# Fitting an antibody to a strand edge of a DUF5615 protein

An exposed strand poses two chemical problems: its backbone needs hydrogen-bond partners, and the side chains around it need a surface that fits them. On the DUF5615 domain-containing protein from Methanobrevibacter, a largely nonpolar strand runs between loops bearing acidic residues, with a helix nearby. The binder is an antibody Fv.

Target sequence: MVVFNMEFICPVLGEGDERDFIAIGHAENFKIAVFTDLDMYHEGCKYLGVSGYEPIKVSDKLFKDLAKKDDEFTGIIVNIHNEKKIINKEELERL

Starting Fv: VH: EVQLLESGGGVVQPGGSLRLSCAASGFTISDSSMNWVRQAPGRGLEWVSAISGKRGKTYYADSVKGRFTISRDNSKNTLYLQMNSLRAEDTAVYYCAKLGAIDDDGNQLRYHDYWGQGTLVTVSS VL: DIVMTQSPLSLPVTPGEPASISCRSSQSSIGGYHFINYDWYLQKPGQSPQLLIYLISNRYSGVPDRFSGSGSGTDFTLKISRVEAEDVGVYYCMQNARYPFTFGQGTRLEIK

Computed backbone of the complex, before any changes:
């Protein structure tokens, strides 16, 4: 199967090696909030009530790697403020 | 219609045991984490224990570890709390509840507000 | 353990006036992630708790739009734009990101 790489805009807080993604759920079963573009990012951060975050572009490869290494990470949620599309761990691995 | 119905409360002496039950209808308890939350008379809410959805992992507040055991019977759609070595400070109304909004199966983000009516446990000599 | 600290603990309000309740979490990050799992509950006299606001700012189904939530980092606020008699009870903030889940101390809202 040919899989195209996807890119997301992710809110990140912190600097250097101590950057935090926004997570939803609990420490044993959490998803990372991501957005499809910068407009969605700004709308999404307003919806979540968060400020001081930096938008960064990441590929689905980062989440594929995280899915292999972290049993508690269960996927990503795309555009939580409207679409709320979940890409779960199994779907990430197939990308 | 969702219902959670607790039972098994009562009066017991220090050192005694009780088993609480929470019968669920209108949803499947194994699809999400289920919790026990207690409230001592005139006091605030205190989370006691949880059992995760399909994985069935158990978690406890430090105040009850080693004395309380959470479990469930999925065929009866019923949650349990076995309480041993009871102490006066365990006196409270015990609620079963679905807390939080994350579905344990990892495929849906859902928000439910399910609480039972509570069952009173009194530990006194 | 994550400590949730509420203020005020007692809140007498005249009907029709606004009310505001603050909650602070003892942590801003958990395991390299910023969790946003902060909820507000109301316990009316003689009743079980009921969910008002989930994930900081989202009203649960059936909750009147006079209730709103906001927050950033470790600081969260529940606002009631115009208090009604049916709003009497104890309000709790809660984190459900990491076990053990923890509640604030509660804020007793009363009509004066």
């Amino acid at each position: 199967m040919v899989v195209f790489n996807m890119e997301f805009i992710c809110p990140v807080l912190g600097e250097g090696d101590e950057r935090d993604f926004i997570a939803i759920g609990h420490a044993e079963n959490f998803k990372i909030a991501v957005f499809t573009d910068l407009d969605m990012y700004h709308e999404g951060c307003k919806y979540l009530g968060v400020s001081g975050y930096e938008p960064i572009k990441v590929s689905d490869k980062l989440f594929k790697d995280l899915a292999k290494k972290d049993d508690e990470f269960t996927g990503i949620i795309v555009n939580i403020h409207n679409e709320k599309k979940i890409i779960n761990k199994e779907e990430l691995e197939r990308l | 219609e969702v219902q959670l119905l607790e039972s098994g409360g009562g009066v017991v002496q220090p050192g005694g045991s009780l088993r609480l039950s929470c019968a669920a209808s209108g949803f499947t308890i194994s699809d999400s984490s289920m919790n026990w939350v207690r409230q001592a008379p005139g006091r605030g809410l205190e989370w006691v224990s949880a059992i995760s959805g399909k994985r069935g992992k158990t978690y406890y507040a430090d105040s009850v570890k080693g004395r309380f055991t959470i479990s469930r019977d999925n065929s009866k759609n019923t949650l349990y709390l076995q309480m041993n070595s009871l102490r006066a400070e365990d006196t409270a109304v015990y609620y079963c509840a679905k807390l939080g909004a994350i579905d344990d199966d990892g495929n849906q983000l859902r928000y439910h507000d399910y609480w039972g009516q509570g069952t009173l446990v009194t530990v006194s000599s | 353990d994550i400590v949730m600290t509420q203020s005020p603990l007692s809140l007498p309000v005249t009907p029709g006036e606004p009310a505001s309740i603050s909650c602070r979490s003892s942590q801003s990050s958990i395991g390299g992630y910023h969790f946003i799992n902060y909820d507000w509950y109301l316990q009316k006299p003689g009743q079980s708790p009921q969910l008002l606001i989930y994930l900081i700012s989202n009203r649960y189904s059936g909750v009147p739009d006079r209730f709103s939530g906001s927050g950033s980092g470790t600081d969260f606020t529940l606002k009631i734009s115009r208090v009604e008699a049916e709003d009497v009870g104890v309000y709790y903030c809660m984190q459900n990101a990491r076990y053990p889940f923890t509640f604030g101390q509660g804020t007793r809202l009363e009509i004066k």

Every structure and outcome here is computed, and none is measured. H: and L: mark the binder's heavy and light chains, each numbered sequentially; residues without a prefix belong to the target. Each variant is compared with the template, the best design so far.

Initially, CDR-L1 pairs its backbone with Phe21 and Ala23, CDR-L2 meets helical Tyr47, and CDR-L3 and CDR-H2 face the His26–Glu28 loop.

## H:p.Gly106Lys

Once H:p.Gly106Lys is introduced, predicted binding is neither tighter nor weaker. This CDR-H3 position loses its backbone hydrogen bond to Lys31, and the lysine finds no lasting partner. H:Asp104 gains a salt bridge to Lys31, which may compensate. The template is unchanged.

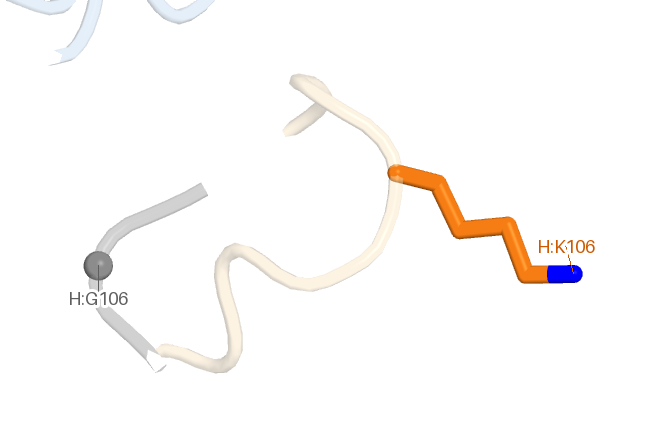
H:p.Gly106Lys, with the old binder laid onto the new pose and no target residue near enough to draw; close-ups show old side chains gray, new ones orange and target residues blue. These views use one predicted model apiece and draw its polar contacts as dashes; the description keeps to bonds found in a majority of the models.

## L:p.Phe35Tyr

Introduced into CDR-L1, L:p.Phe35Tyr is a neutral change for predicted binding. Either ring lies against Ala23, Gly25, His26, Ala27 and Phe30, so the hydroxyl appears tolerated but unrewarded. Phenylalanine stays.

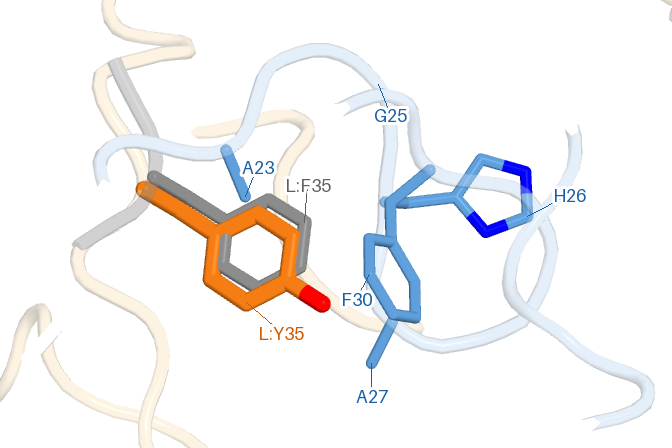
L:p.Phe35Tyr with Ala23, Gly25, His26, Ala27 and Phe30.

## H:p.Tyr59Phe, L:p.Gly32Ala, L:p.Tyr33Gln

For modelled binding, this trio is detrimental and is dropped. H:Phe59 still touches Glu28 but lacks the hydroxyl that bonded to it. L:Gln33 keeps Ala23 and Phe30 while losing the tyrosine's contacts with Phe21 and Ile32, and L:Ala32, like glycine, only grazes the target. H:Asp104 also loses its bond to Asn29. Either lost tyrosine could account for the decline.

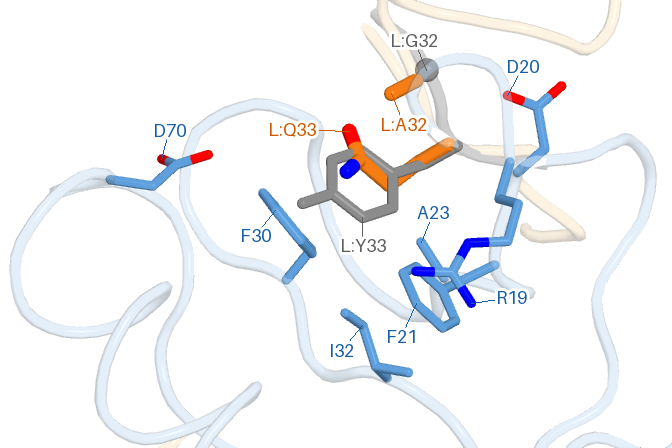
L:p.Tyr33Gln and L:p.Gly32Ala with Phe21, Ala23, Phe30 and Ile32.

## L:p.His34Tyr, L:p.Asn96Arg, L:p.Arg98Gln

This variant's affinity is estimated to be higher than the template's, and all three replacements carry forward. L:Tyr34 retains the backbone bonds to Phe21 and Ala23 and rests against Tyr53, though without histidine's hydrogen bond to it. In CDR-L3, L:Arg96 remains peripheral and L:Gln98 now brushes the His26–Glu28 loop.

Elsewhere, L:Gly32 gains a backbone bond to Phe21 and L:Tyr99 reaches Glu28, while H:Asp104 releases Asn29 and L:Asn37 leaves Ile24. Longer strand pairing may help, but no single replacement can be credited.

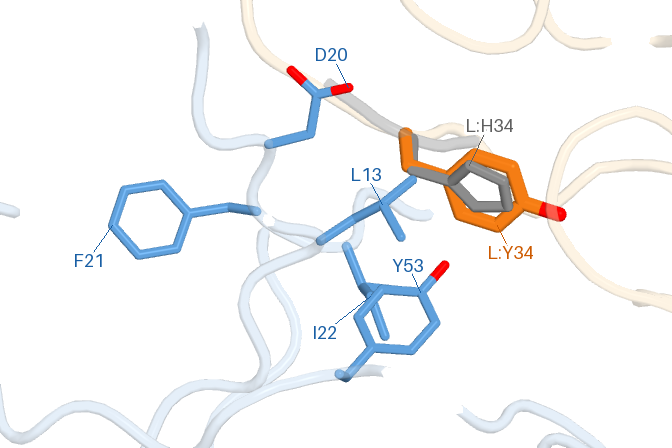
L:p.His34Tyr with Asp20, Phe21, Ile22 and Tyr53.

## L:p.Phe35Met

L:p.Phe35Met versus the template gives a large predicted advantage to the template. Methionine keeps Ala23, His26 and Phe30 but misses Gly25 and Ala27. L:Ala97 loses its backbone bond to Ala27, despite new loop contacts from H:Tyr59 and L:Tyr99. Since tyrosine is tolerated here, the site probably needs a flat ring, which a flexible nonpolar chain cannot imitate.

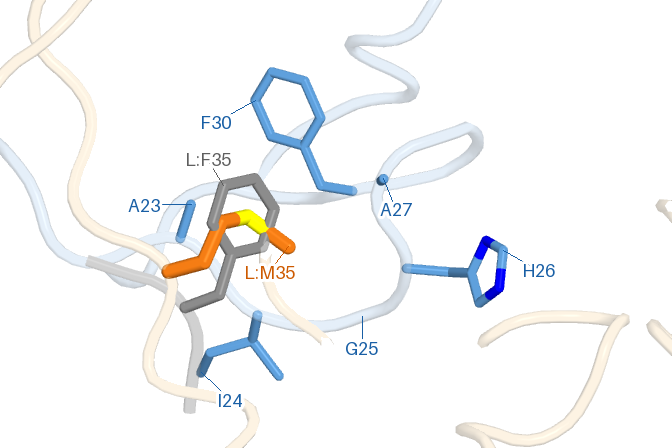
L:p.Phe35Met with Ala23, Gly25, His26, Ala27 and Phe30.

## H:p.Asp103Glu, L:p.Tyr33Lys, L:p.Phe101His

Once these replacements are introduced, the Fv becomes a much weaker predicted binder and is set aside. In the template, H:Asp103 forms a salt bridge with Lys31, L:Tyr33 covers a nonpolar patch, and L:Phe101 touches His26. The variant cannot be placed reliably, so its contacts are unknown. Burying lysine's charge in that patch is one plausible cost.

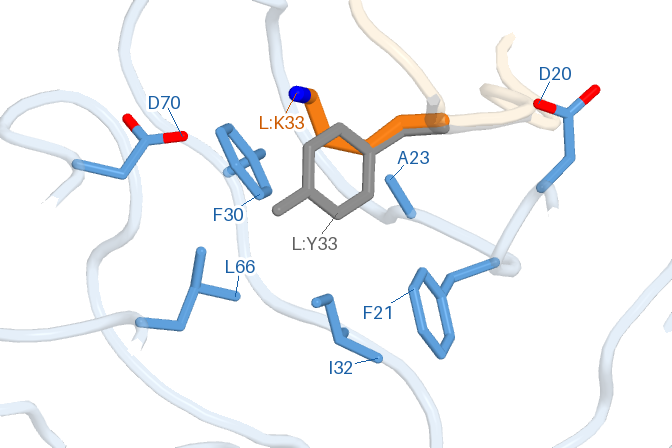
L:p.Tyr33Lys with Phe21, Ala23, Phe30 and Ile32.

## L:p.Ser29Arg, L:p.Gly32Glu, L:p.Tyr33Trp, L:p.Ile36Leu

Introduced together, these CDR-L1 replacements are a major setback for computed binding and are not kept. L:Arg29 trades a hydrogen bond to Asp20 for salt bridges with Glu18 and Asp20. L:Trp33 reaches Leu66 but leaves Ala23, and L:Leu36 adds Leu48 and Val50. However, L:Glu32 loses the backbone bond to Phe21, the pose moves, and H:Leu109 leaves Lys84. The added bulk may disturb the loop's fit along the strand.

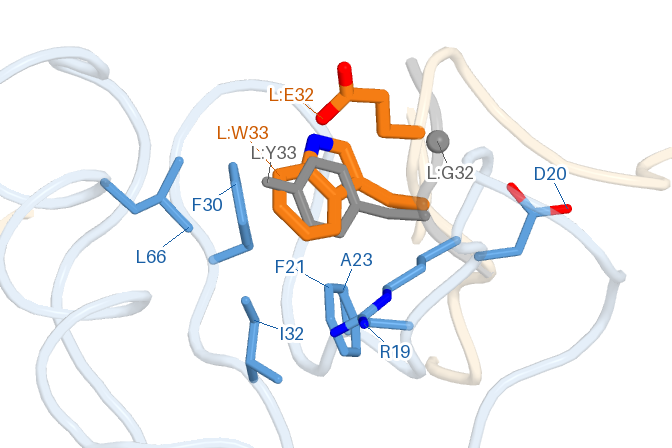
L:p.Tyr33Trp and L:p.Gly32Glu with Asp20, Phe21, Phe30, Ile32 and Leu66.

## L:p.Gly32His, L:p.Asn37Asp, L:p.Tyr99Arg

For predicted binding, this combination is strongly detrimental, and the template stands. L:His32 keeps the Phe21 bond and adds one to the Asp17 backbone. L:Asp37 keeps the Gly25 bond and touches Ile24. L:Arg99 replaces ring contacts with a hydrogen bond to His26 and a salt bridge to Glu28. These apparently favorable contacts do not explain the loss.

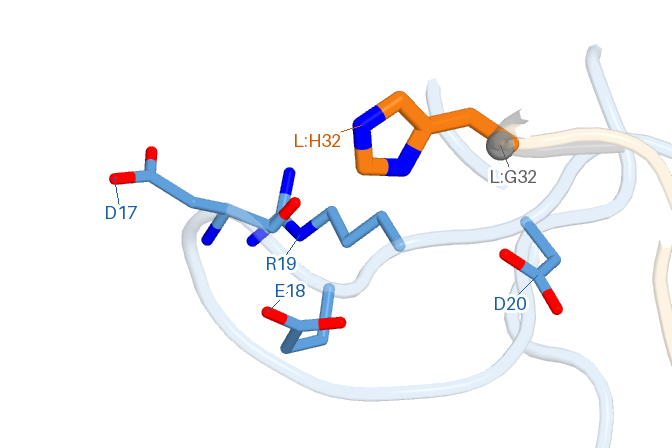
L:p.Gly32His with Asp17, Glu18, Arg19 and Asp20.

## L:p.Tyr34Arg

The L:p.Tyr34Arg variant's affinity is estimated to be far below the template's, so tyrosine stays. That residue pairs with the strand and leans on Tyr53, whereas arginine yields no dependable model of the complex. Histidine and tyrosine both fit here, suggesting that a ring supports the backbone pairing better than a long, charged chain.

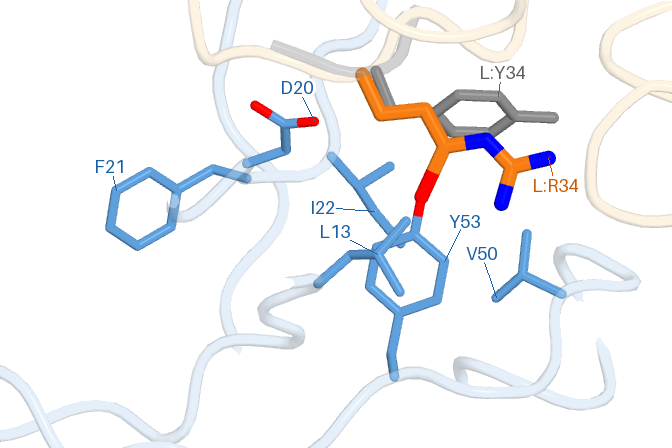
L:p.Tyr34Arg with Asp20, Phe21, Ile22 and Tyr53.

## H:p.Asp105Glu, L:p.Asn37Asp, L:p.Asn58Lys, L:p.Tyr99Phe

Set against the template, this variant has the predicted advantage and takes its place. H:Glu105, like the aspartate, has no stable partner. L:Asp37 again adds Ile24, and its presence here shows that it can be accommodated. L:Lys58 lies along Tyr47, bonding to its backbone instead of its side chain.

L:Phe99 keeps His26 but leaves Glu28, which gains a salt bridge from H:Lys57 and a hydrogen bond from H:Tyr59. That exchange may outweigh the bonds lost at L:Gly32 and L:Ser57, though the replacements' contributions cannot be separated.

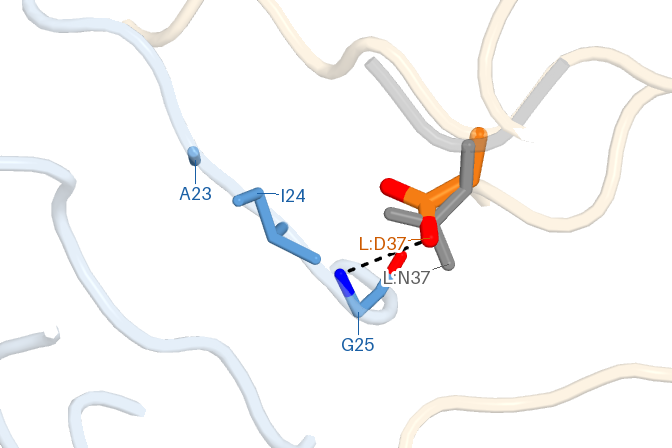
L:p.Asn37Asp with Ala23, Ile24 and Gly25.

## L:p.Phe99Thr

Once L:p.Phe99Thr is introduced, the Fv becomes a weaker binder in the model. Threonine gives up His26 and bonds to Glu28, which loses its bonds to H:Lys57 and H:Tyr59. Although H:Tyr59 now touches His26 and L:Gly32 regains Phe21, a small polar group seems a poor substitute for the ring. Phenylalanine is retained.

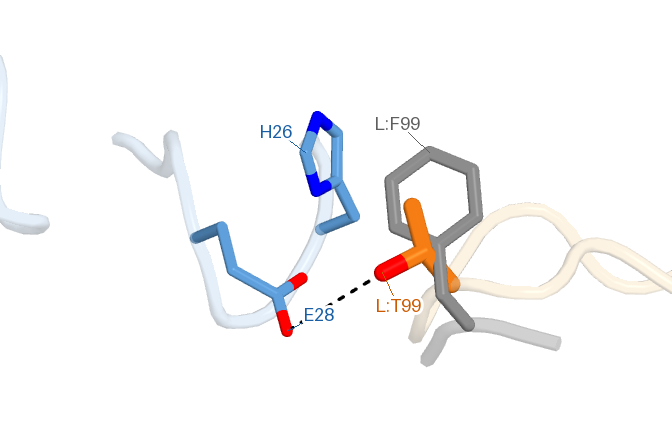
L:p.Phe99Thr with His26 and Glu28.

## L:p.Ala97Val

Introduced into CDR-L3, L:p.Ala97Val is an improvement for predicted binding and joins the template. The backbone bond to Ala27 persists, and L:Gly32 regains its bond to Phe21, while L:Tyr34 loses Leu13 and Asp20. Valine adds no contact of its own, so the cause is uncertain; its branched side chain may steady the loop.

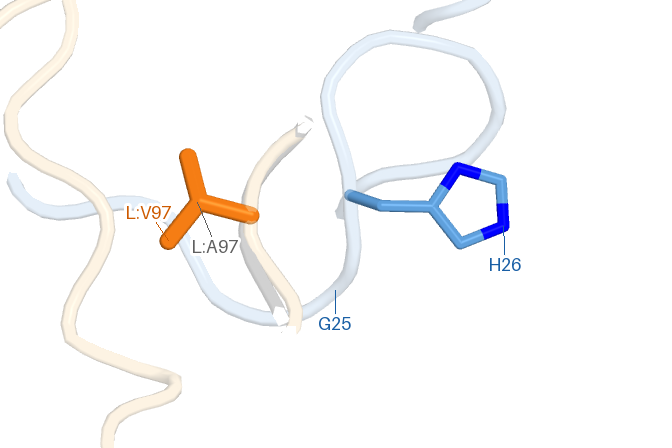
L:p.Ala97Val with Gly25 and His26.

## H:p.Arg55Asp, H:p.Ile102Val, H:p.Tyr111Leu

For computed binding, these replacements are detrimental and are discarded. H:Val102 still meets Ile24, and the other two positions have no persistent target contact before or after. The losses lie elsewhere: H:Lys57 with Glu28, L:Ser29 with Asp20, and L:Gly32 with Phe21. Reversing a charge near H:Lys57 might weaken the attraction to Glu28.

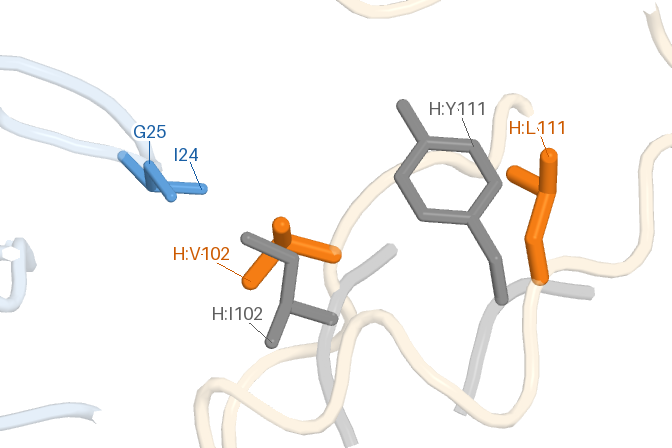
H:p.Ile102Val and H:p.Tyr111Leu with Ile24 and Gly25.

## H:p.Ala101Ser, H:p.Tyr111Leu, L:p.Ile56Val

This variant's affinity is estimated to be much lower than the template's, and it is dropped. None of these positions holds the target in either form, and only the bond from L:Gly32 to Phe21 disappears. Contacts hardly explain so large a decline; these residues may support the binding loops.

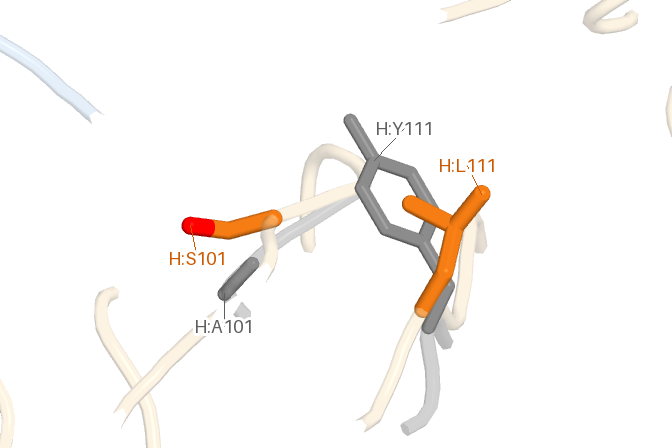
H:p.Tyr111Leu and H:p.Ala101Ser, with no target residue near enough to draw.

## H:p.Ile102Val, L:p.Asp37Asn, L:p.Lys58Asn

Between this variant and the template, the predicted advantage goes to the template by a wide margin. L:Asn58 returns to bonding with the Tyr47 side chain, and L:Ser57 takes up that residue's backbone. L:Asn37 keeps Gly25 but leaves Ile24, which the shorter H:Val102 now only skims. Uncovering Ile24 from both sides is a plausible cause.

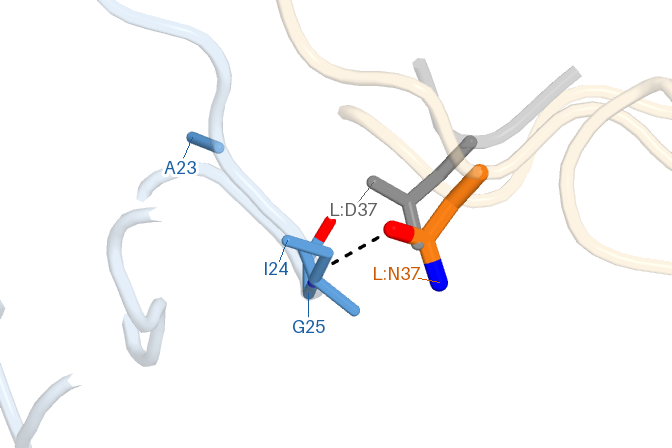
L:p.Asp37Asn with Ala23, Ile24 and Gly25.

## H:p.Asp104Glu, H:p.Asn107Lys, L:p.Arg96His, L:p.Phe99Leu

Once these replacements are introduced, predicted binding becomes much weaker, and the template is kept. H:Glu104 and H:Lys107 lose faint contacts around Ile86, while L:His96 remains marginal. L:Leu99 moves from His26 to Glu28, which loses its bonds to H:Lys57 and H:Tyr59, echoing the threonine variant. L:Gly32 also releases Phe21, although L:Tyr34 regains Tyr53.

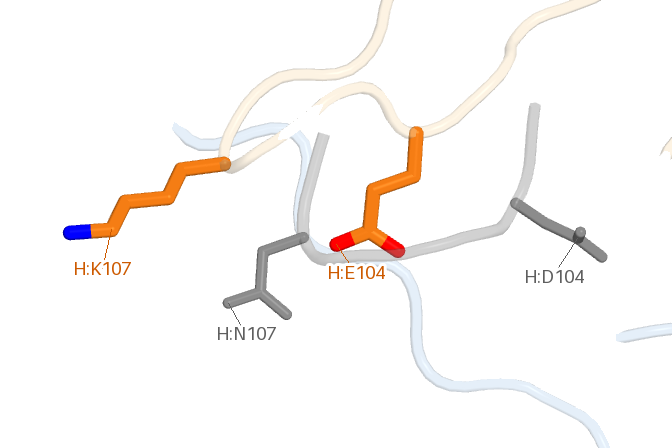
H:p.Asn107Lys and H:p.Asp104Glu, with the old binder laid onto the new pose and no target residue near enough to draw.

## What this target wants from a binder

The best design is the L:p.Ala97Val variant, which also carries H:p.Asp105Glu, L:p.His34Tyr, L:p.Asn37Asp, L:p.Asn58Lys, L:p.Asn96Arg, L:p.Arg98Gln and L:p.Tyr99Phe. It is predicted to bind far better than the starting Fv, with a confidently modelled interface.

Final Fv: VH: EVQLLESGGGVVQPGGSLRLSCAASGFTISDSSMNWVRQAPGRGLEWVSAISGKRGKTYYADSVKGRFTISRDNSKNTLYLQMNSLRAEDTAVYYCAKLGAIDDEGNQLRYHDYWGQGTLVTVSS VL: DIVMTQSPLSLPVTPGEPASISCRSSQSSIGGYYFIDYDWYLQKPGQSPQLLIYLISKRYSGVPDRFSGSGSGTDFTLKISRVEAEDVGVYYCMQRVQFPFTFGQGTRLEIK

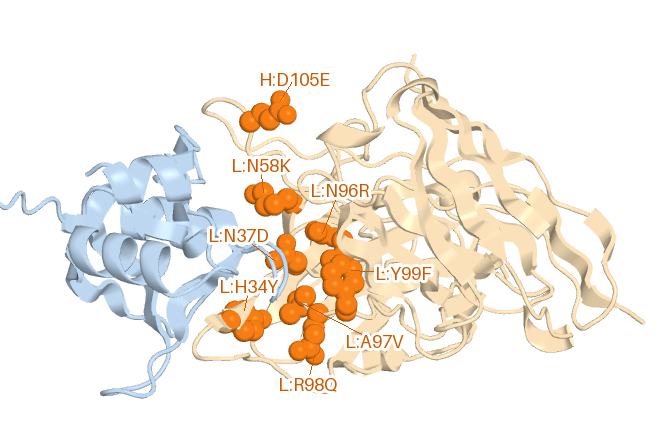
The final complex, with the target pale blue, the binder pale orange and side chains that differ from the start as orange spheres.

The predictions favor a CDR-L1 that pairs with the Phe21–Ala23 backbone through L:Gly32, L:Tyr34 and L:Ile36. They favor aromatic rings at L:34, at L:35 against the Gly25–Ala27 loop, and at L:99 against His26. Tyrosine at L:33 and glycine at L:32 look worth keeping, though they are only ever replaced alongside other residues.

Around this core, the favored design covers Ile24 with H:Ile102, L:Ile36 and L:Asp37, and bonds to the Ala27 backbone through L:Val97. H:Lys57 and H:Tyr59 satisfy Glu28, and L:Lys58 meets Tyr47.

The predictions argue against trading the central rings for flexible, charged or small polar side chains. They also caution against adding bulk to CDR-L1 for the sake of extra contacts, and against assuming that residues outside the interface are free to change.